# Antibody Fv design against a Lactococcus STAS-like domain-containing protein

Target, a STAS-like domain-containing protein from Lactococcus (unprefixed residues): MIVELTFKKSLSALAGYSYGEDIYTQQVESKLSNMTVGDKIIIKIPGHIEYLASSFVQGFFSKLIEKIGFTGIEKYVDIESSNENITKENVISKLFEGTRN

Starting Fv (heavy chain H: and light chain L:, each numbered sequentially): VH: DVQLQESGPSLVKPSQTLSLTCSVTGDSITFWSWSWIRKFPGNRLEYMGYVMYSGDTEYNPSLKSRISITRDTSKNQYYLDLNSVTTEDTATYYCANVFVHYWGQGTLVTVSA VL: DIVLTQSPATLSVTPGNSVSLSCRASQSVKNGLHWYQQKSHESPRLLIKYRSRRASGIPSRFRGRGRGTRFRLSINSVETEDFGMYFCQQDLSPIPTFGGGTKLEIK

Predicted complex (target, then binder):
């Protein structure tokens, strides 16, 4: 399953735990009902997004972690962007960083 | 909201298999990973393992030769089988989602001759 | 295995006073430490996730602090409904582990 996230073109950095939760709820959650069992989730982040704060990443993944756990994120979720600095490894590492409210 | 309820026998004899069912309501179990956790007398909690939505499992190494966690998505249920039980397996058994936020009520299982 | 050691085992407190519960990890768990409350005859309830984030509906008198290997749960002005067991849990490893618990009881 491919989810192409969309953001205002004026945004280059994503921050805020509640904003992360909102983006997941608005753009990802409803698409989960269309998945086939065992499908991977590919999250595409637009190239104009240059930075994801740990707070955003933690908020975005919070509900998905409740469903599939950290192991599920590692096994079944991929992160893609035309910006080479936005990778699965970089994004996943932010789940365990200190939070900024 | 997701709700969980354990069911199964309250008494199991040593050397038998302990079999429990978790019934889930409020959502389909298809895109969830589901766990079993037990609390021993003396309040020690042990995370036993989980089944992922793909059907893949992760088991506590201390239980790996004895434990099986399976699911039936058509019944919205998942199951624990623990083989070759001893009195040391006496505990309250809980079903829960993998990120232990939703818990069942718990069911006491006594292993006794 | 990541071992979580909770102290004290039992903490007696008069309602209205504040307390701090300790959880120490045998190795770094980064922010992957969570706190649960279990009252008598109830299932555990998630209080604090990711070291310091209160779960939905948890009163502000509950506060989590720490990082790496040393964590604390504070309860400001303990209320009678707060008595029970408190557990820390890490989920950095594939199979999560729990601390041994702290019993909070009335003095």
């Amino acid at each position: 399953m491919i989810v192409e996230l969309t953001f205002k073109k004026s945004l280059s950095a994503l921050a805020g735990y509640s904003y992360g939760e909102d983006i997941y709820t608005q753009q990802v959650e409803s698409k989960l009902s269309n998945m086939t069992v065992g499908d991977k989730i590919i999250i595409k982040i637009p190239g104009h997004i240059e930075y994801l704060a740990s707070s955003f990443v933690q908020g975005f993944f919070s509900k998905l972690i409740e469903k599939i756990g950290f192991t599920g994120i590692e096994k079944y979720v991929d992160i893609e962007s035309s910006n080479e600095n936005i990778t699965k490894e970089n994004v996943i590492s932010k789940l365990f960083e200190g939070t900024r409210n | 909201d997701v709700q969980l309820q354990e069911s199964g026998p309250s008494l199991v004899k040593p050397s038998q298999t302990l079999s429990l069912t978790c019934s889930v309501t409020g959502d389909s179990i298809t895109f969830w990973s589901w766990s079993w956790i037990r609390k021993f007398p003396g309040n020690r909690l042990e995370y036993m393992g989980y089944v992922m939505y793909s059907g893949d499992t992760e088991y506590n190494p201390s239980l790996k030769s004895r434990i099986s966690i399976t699911r039936d998505t058509s019944k919205n249920q998942y199951y624990l089988d623990l083989n070759s039980v001893t009195t040391e397996d006496t505990a309250t058994y809980y079903c829960a989602n993998v990120f232990v936020h939703y818990w069942g009520q718990g069911t006491l299982v006594t292993v006794s001759a | 295995d990541i071992v979580l050691t909770q102290s004290p085992a039992t903490l007696s407190v008069t309602p209205g006073n504040s307390v701090s519960l300790s959880c120490r990890a045998s190795q770094s768990v980064k922010n992957g430490l969570h706190w649960y409350q279990q009252k008598s005859h109830e299932s555990p309830r998630l209080l604090i996730k990711y070291r310091s984030r209160r779960a939905s509906g948890i009163p502000s008198r509950f506060r989590g602090r720490g990082r790496g290997t040393r964590f604390r749960l504070s309860i400001n002005s303990v209320e009678t409904e707060d008595f029970g067991m408190y557990f820390c849990q890490q989920d950095l490893s594939p199979i999560p582990t729990f601390g041994g618990g702290t019993k909070l009881e009335i003095k």

All structures and binding effects here are predicted by computation, not measured.

## Trial 1

The mutation M to I at position H:52, in CDR-H2, is predicted to make the Fv bind much more weakly than the baseline. The methionine lies against target K75 and Y76, while the variant cannot be placed reliably. Isoleucine is shorter and branches near the backbone, so it may fit this surface poorly. The baseline stays.

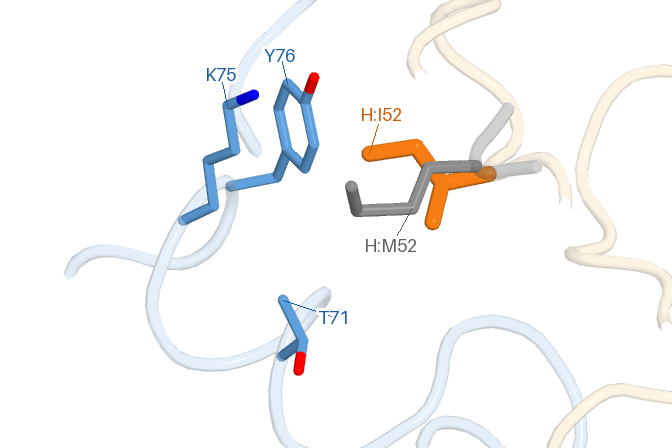
M to I at position H:52 near T71, K75 and Y76, with the old side chain gray, the new one orange and target residues blue. Here and below, any dashes link polar atoms that lie close in one sampled model; the text goes by what most predictions agree on, which may be fewer bonds.

## Trial 2

With R to Y at position L:53, in CDR-L2, the Fv is predicted to bind more weakly. The arginine rests on target Y17. The variant's pose is uncertain, but a rigid ring may be unable to follow the path of the flexible, charged side chain. L:R53 is retained.

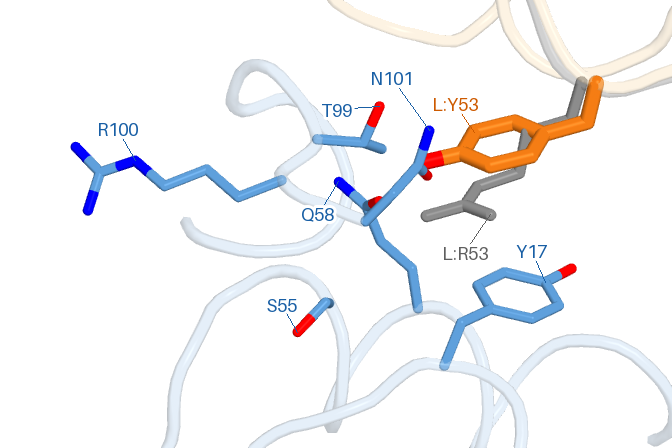
R to Y at position L:53, overlaid on the earlier pose, near target Y17, S55 and Q58.

## Trial 3

Changing Y to Q at position H:53, in CDR-H2, leaves predicted binding about the same. The tyrosine touches target G38, I68 and Y76 and hydrogen-bonds to the D39 backbone, whereas glutamine keeps only Y76. The H:M52 contact with K75 and the H:D56 hydrogen bond to Y76 also go. The contacts do not explain why these losses cost so little. The mutation is not kept.

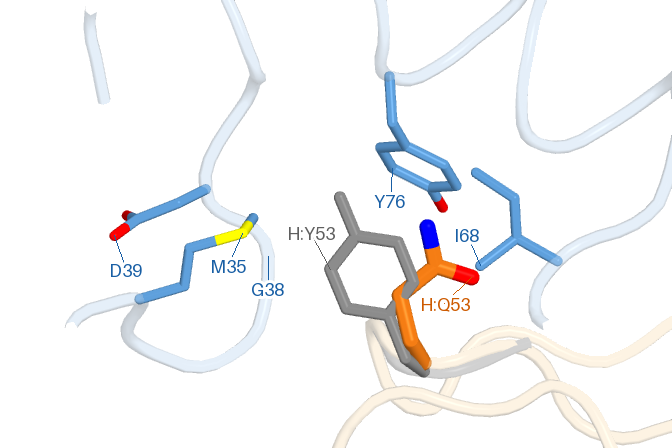
Y to Q at position H:53, with target G38, D39, I68 and Y76.

## Trial 4

This trial combines V to M at position H:98, Y to E at position L:50 and D to N at position L:91. The variant is predicted to bind much more weakly and is dropped. In the baseline, H:V98 in CDR-H3 meets target I68, and both light-chain residues meet F70. No dependable pose emerges for the variant. Swapping a ring for a charge beside F70 could be costly, but no mutation is tested alone.

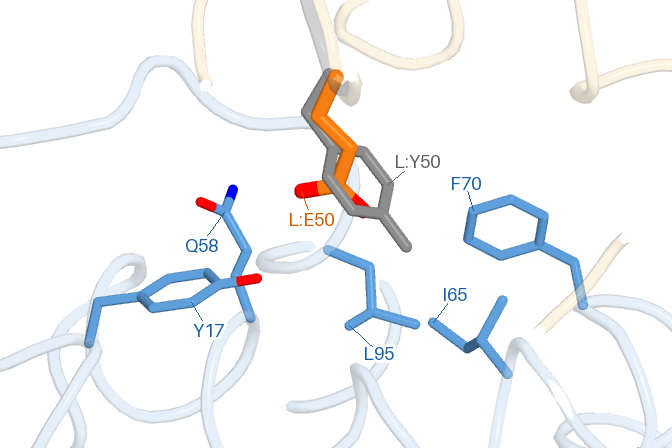
Y to E at position L:50, overlaid on the earlier pose, near target I65, F70 and L95.

## Trial 5

Together, T to K at position H:30, S to L at position H:33 and P to V at position L:96 give an Fv predicted to bind much more weakly. Only H:S33, in CDR-H1, has steady baseline contacts: it touches target I68 and forms a backbone-to-backbone hydrogen bond with K67. The variant's placement is unresolved. A change in loop shape is possible, including from the lost CDR-L3 proline. None of the mutations is kept.

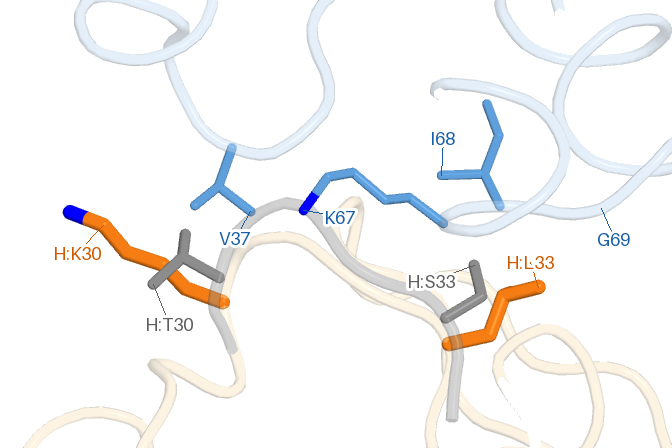
S to L at position H:33 and T to K at position H:30, with target V37, K67, I68 and G69.

## Trial 6

The mutations are D to S at position H:27, S to A at position H:33 and N to D at position L:31. This Fv is predicted to bind much more weakly, so the baseline holds. H:D27 only grazes target K67, H:S33 bonds to its backbone, and L:N31 in CDR-L1 hydrogen-bonds to the backbone of F96 and E97. Aspartate lacks asparagine's side-chain hydrogen-bond donor and may repel E97, but with several changes and no trustworthy pose, the cause stays open.

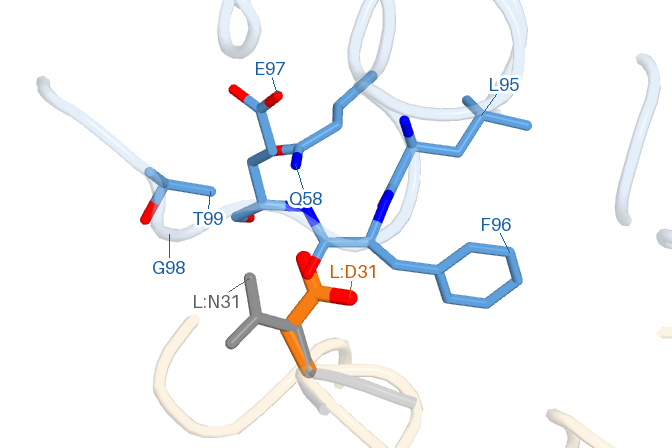
N to D at position L:31, overlaid on the earlier pose, near target L95, F96 and E97.

## Trial 7

Replacing Y with L at position H:50, in CDR-H2, yields a variant predicted to bind more weakly. The tyrosine hydrogen-bonds to target T71, which a leucine side chain cannot do. The variant's pose is unclear, so the loss of either the hydroxyl or the ring could be responsible. H:Y50 stays.

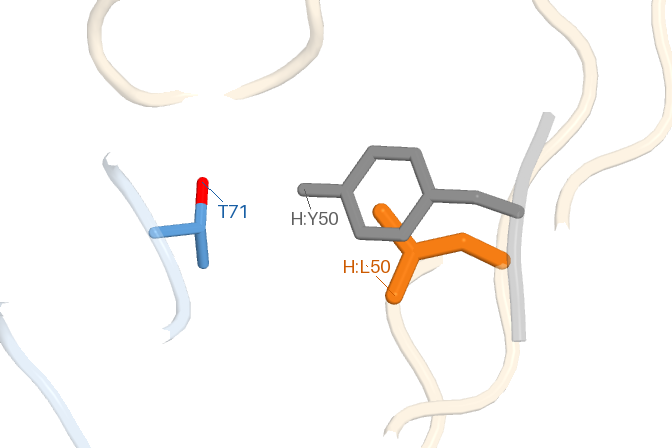
Y to L at position H:50, beside target T71.

## Trial 8

With F to W at position H:31, N to D at position L:31 and D to E at position L:91, the Fv is predicted to bind about as tightly as the baseline. H:F31, in CDR-H1, sits among hydrophobic target residues L32, M35, I41, L64 and I68. Tryptophan keeps L32 and M35, trades the rest for T36 and V37, and hydrogen-bonds to the L32 backbone.

L:D31 still touches F96 but loses the backbone hydrogen bonds, and L:E91 only brushes F70 and T71. Elsewhere, L:R53 gains a hydrogen bond to the L95 backbone while H:Y50 loses its bond to T71. Gains and losses may cancel, and the baseline is unchanged.

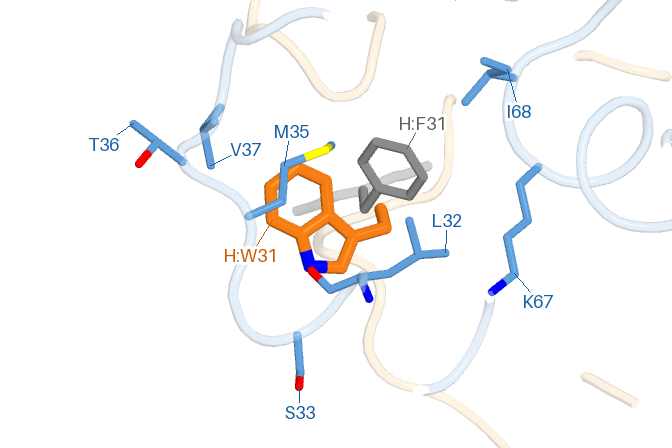
F to W at position H:31, with target L32, M35, T36, V37 and I68.

## Trial 9

The mutation M to F at position H:52 gives an Fv predicted to bind more tightly. Phenylalanine keeps methionine's contacts with target K75 and Y76 and adds T71 and G72, although L:Y50 and L:D91 lose contact with F70. A flat ring probably covers this helical surface better than methionine or the isoleucine of trial 1, helped by the absence of a side chain on G72. This variant becomes the baseline.

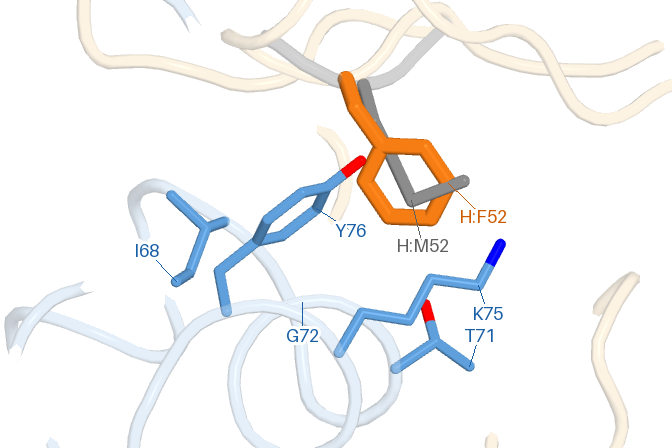
M to F at position H:52, with target T71, G72, K75 and Y76.

## Trial 10

Combining W to G at position H:32, S to K at position H:33 and R to I at position L:51, the Fv is predicted to bind more tightly. H:W32 lies against target E66 and K67, while glycine only skims K67 and I68. H:K33 preserves the backbone bond to K67 and the contact with I68. In CDR-L2, isoleucine touches T99 in place of arginine's bond to the G98 backbone.

Next door to the glycine, H:F31 picks up I41, L64 and K67, suggesting that CDR-H1 settles closer. This comes despite lost hydrogen bonds from H:Y50 to T71 and from H:N97 to E66. The trial cannot apportion the gain, and all three mutations enter the baseline.

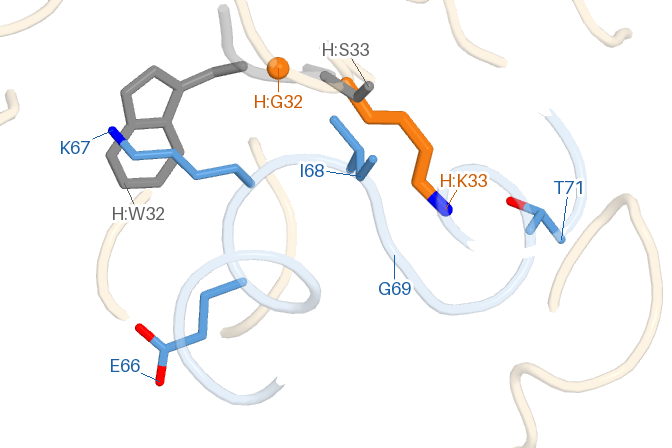
S to K at position H:33 and W to G at position H:32, with target E66, K67 and I68.

## Trial 11

Y to W at position H:53, S to D at position H:54 and G to V at position L:32 produce a variant predicted to bind more tightly. H:W53 keeps target M35, I68 and Y76, and H:D54 keeps the serine's hydrogen bond to Y76. Both give up D39, and H:D56 loses its bond to Y76.

In CDR-L1, valine reaches F70 and F96, where glycine had no steady contact. A small hydrophobic side chain against two rings is a plausible source of the gain, though it is not isolated. All three mutations are carried forward.

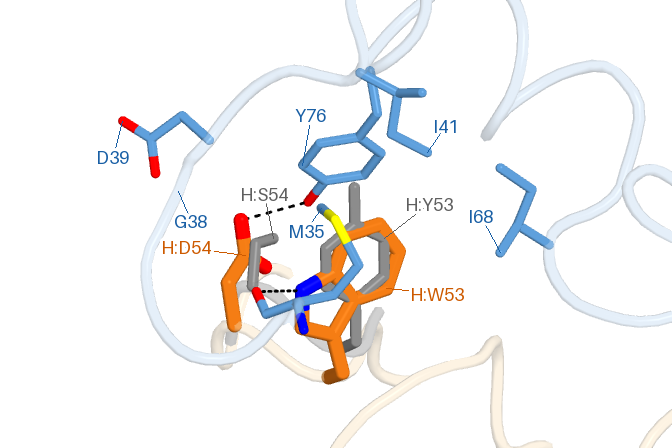
Y to W at position H:53 and S to D at position H:54, with target M35, D39, I68 and Y76.

## Trial 12

With G to W at position H:32, restoring the starting residue, the Fv is predicted to bind much more weakly. Tryptophan presses against target K67, which glycine only skims, and H:F31 loses its own contact with K67. The bulky ring may crowd the loop, or the loop may need glycine's backbone freedom. This single mutation supports a role for glycine in the gain of trial 10, and H:G32 stays.

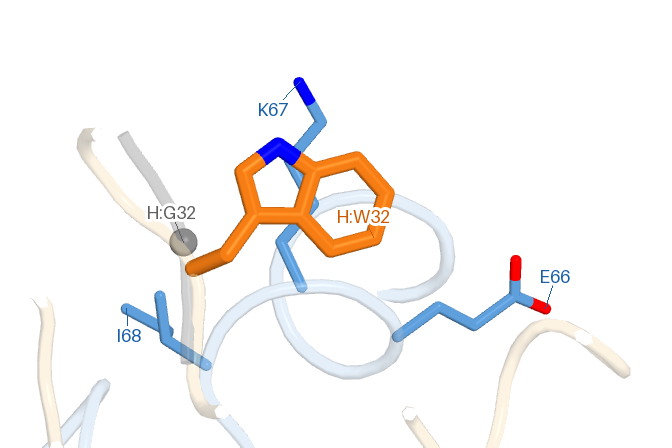
G to W at position H:32, with target E66, K67 and I68.

## Trial 13

Here G to W at position H:32 comes with H to Y at position H:101 and N to H at position L:31. The variant is predicted to bind much more weakly and is discarded. H:W32 again takes over target K67 from H:F31. Neither residue at H:101 makes steady contact, and L:H31 matches asparagine's contact with F96 and bond to the L95 backbone. Trial 12 suggests the tryptophan is enough to explain the loss.

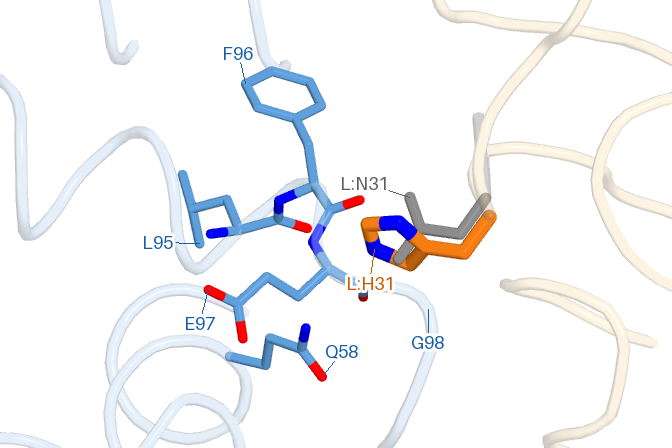
N to H at position L:31, with target L95, F96 and E97.

## Trial 14

An Fv carrying G to W at position H:32, F to A at position H:99 and N to H at position L:31 is predicted to bind much more weakly. H:F31 loses target K67 as before. In CDR-H3, alanine still touches E66 as phenylalanine did, while L:H31 keeps F96 but drops the L95 hydrogen bond. The tryptophan probably masks any smaller effects. The baseline stands.

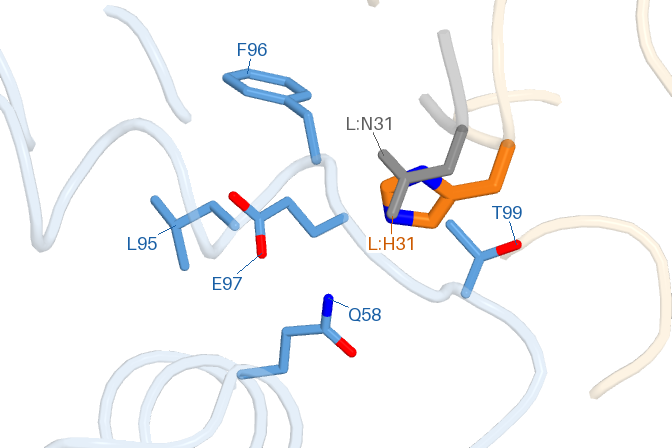
N to H at position L:31, with target Q58, L95 and F96.

## Trial 15

I to K at position H:29, G to W at position H:32 and H to Y at position H:101 give a variant predicted to bind much more weakly. H:29 has no steady target contact before or after, and H:Y101 gains a hydrogen bond to E66. However, H:W32 only grazes K67, which loses both its H:F31 contact and its salt bridge with H:D27. H:W53 shifts from I68 to T36 and V37. A disturbed CDR-H1 is a likely cause, and nothing is kept.

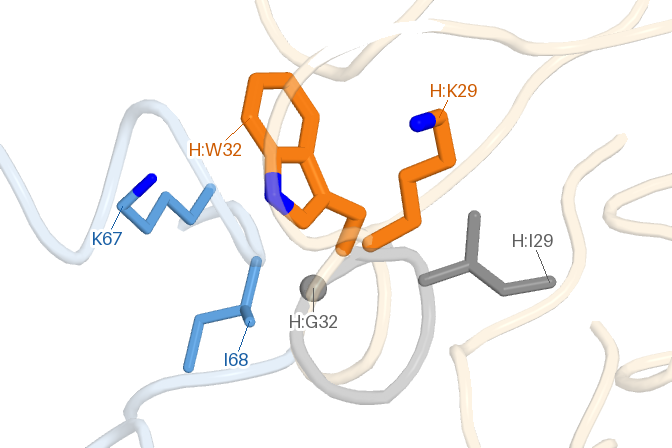
G to W at position H:32 and I to K at position H:29, with target K67 and I68.

## Trial 16

With G to W at position H:32, N to H at position L:31 and D to N at position L:91, the Fv is predicted to bind much more weakly. L:H31 keeps asparagine's contacts and adds target T99, while L:91 stays at the fringe of F70. H:W32 meets K67 as H:F31 loses it, H:F52 loses G72, and H:W53 leaves I68. The tryptophan is again the probable cause, and the baseline remains.

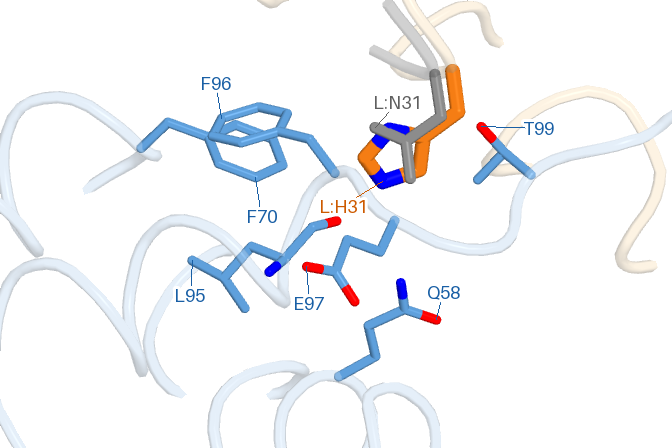
N to H at position L:31, with target L95, F96 and T99.

## Trial 17

This trial changes T to I at position H:30, F to W at position H:31 and G to L at position H:32. The variant is predicted to bind much more weakly. H:I30 makes only a faint new contact with target M35, and H:L32 leans on K67. H:W31 keeps M35, I41 and I68 and adds Y76, but loses L32, L64 and K67, while H:W53 loses I68. Added bulk may unseat the loop, though no single mutation can be blamed. None is kept.

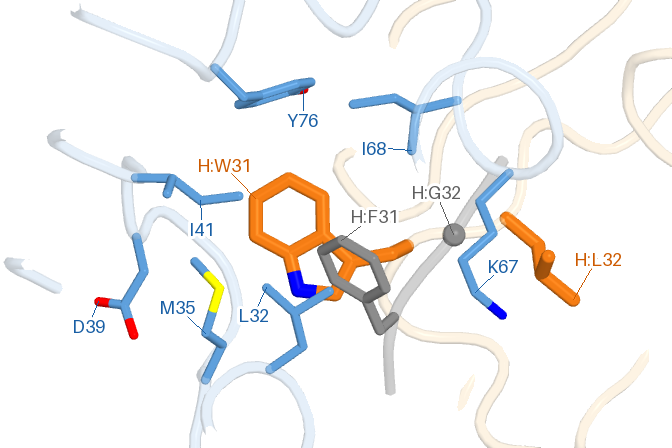
F to W at position H:31 and G to L at position H:32, with target L32, M35, I41, K67 and I68.

## The best design and what the target favors

The best design comes from trial 11 and carries the mutations of trials 9, 10 and 11. It is predicted to bind much more tightly than the starting Fv, with moderate confidence in the modelled interface.

Final sequence: VH: DVQLQESGPSLVKPSQTLSLTCSVTGDSITFGKWSWIRKFPGNRLEYMGYVFWDGDTEYNPSLKSRISITRDTSKNQYYLDLNSVTTEDTATYYCANVFVHYWGQGTLVTVSA VL: DIVLTQSPATLSVTPGNSVSLSCRASQSVKNVLHWYQQKSHESPRLLIKYISRRASGIPSRFRGRGRGTRFRLSINSVETEDFGMYFCQQDLSPIPTFGGGTKLEIK

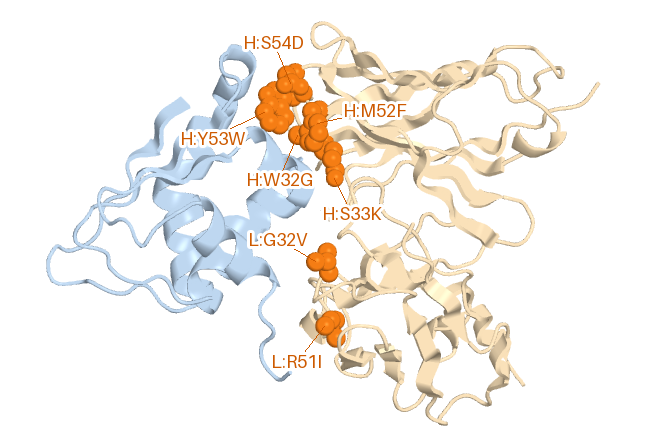
The final complex, with the target pale blue, the Fv pale orange and side chains that differ from the start as orange spheres.

The predictions favor aromatic heavy-chain residues over the target's hydrophobic surface. H:F31 fits among L32, M35, I41, L64 and I68, and H:F52 spans T71, G72, K75 and Y76. H:W53 covers M35, I68 and Y76, though that position seems more tolerant. Glycine is favored at H:32, beside the backbone hydrogen bond from H:K33 to K67. On the light chain, a small hydrophobic residue at L:32 appears to suit F70 and F96, with L:Y50 also on F70 and L:K30, L:N31 and L:L92 around F96.

Polar contacts accompany this packing. H:Y50 hydrogen-bonds to T71, H:D54 to Y76 and L:R53 to Y17. Salt bridges join H:D27 to K67, H:D56 to K75 and L:K49 to E66, though none is tested alone.

The predictions argue most clearly against tryptophan, and perhaps any bulky residue, at H:32, and against isoleucine at H:52. Leucine at H:50 and tyrosine at L:53 are also disfavored.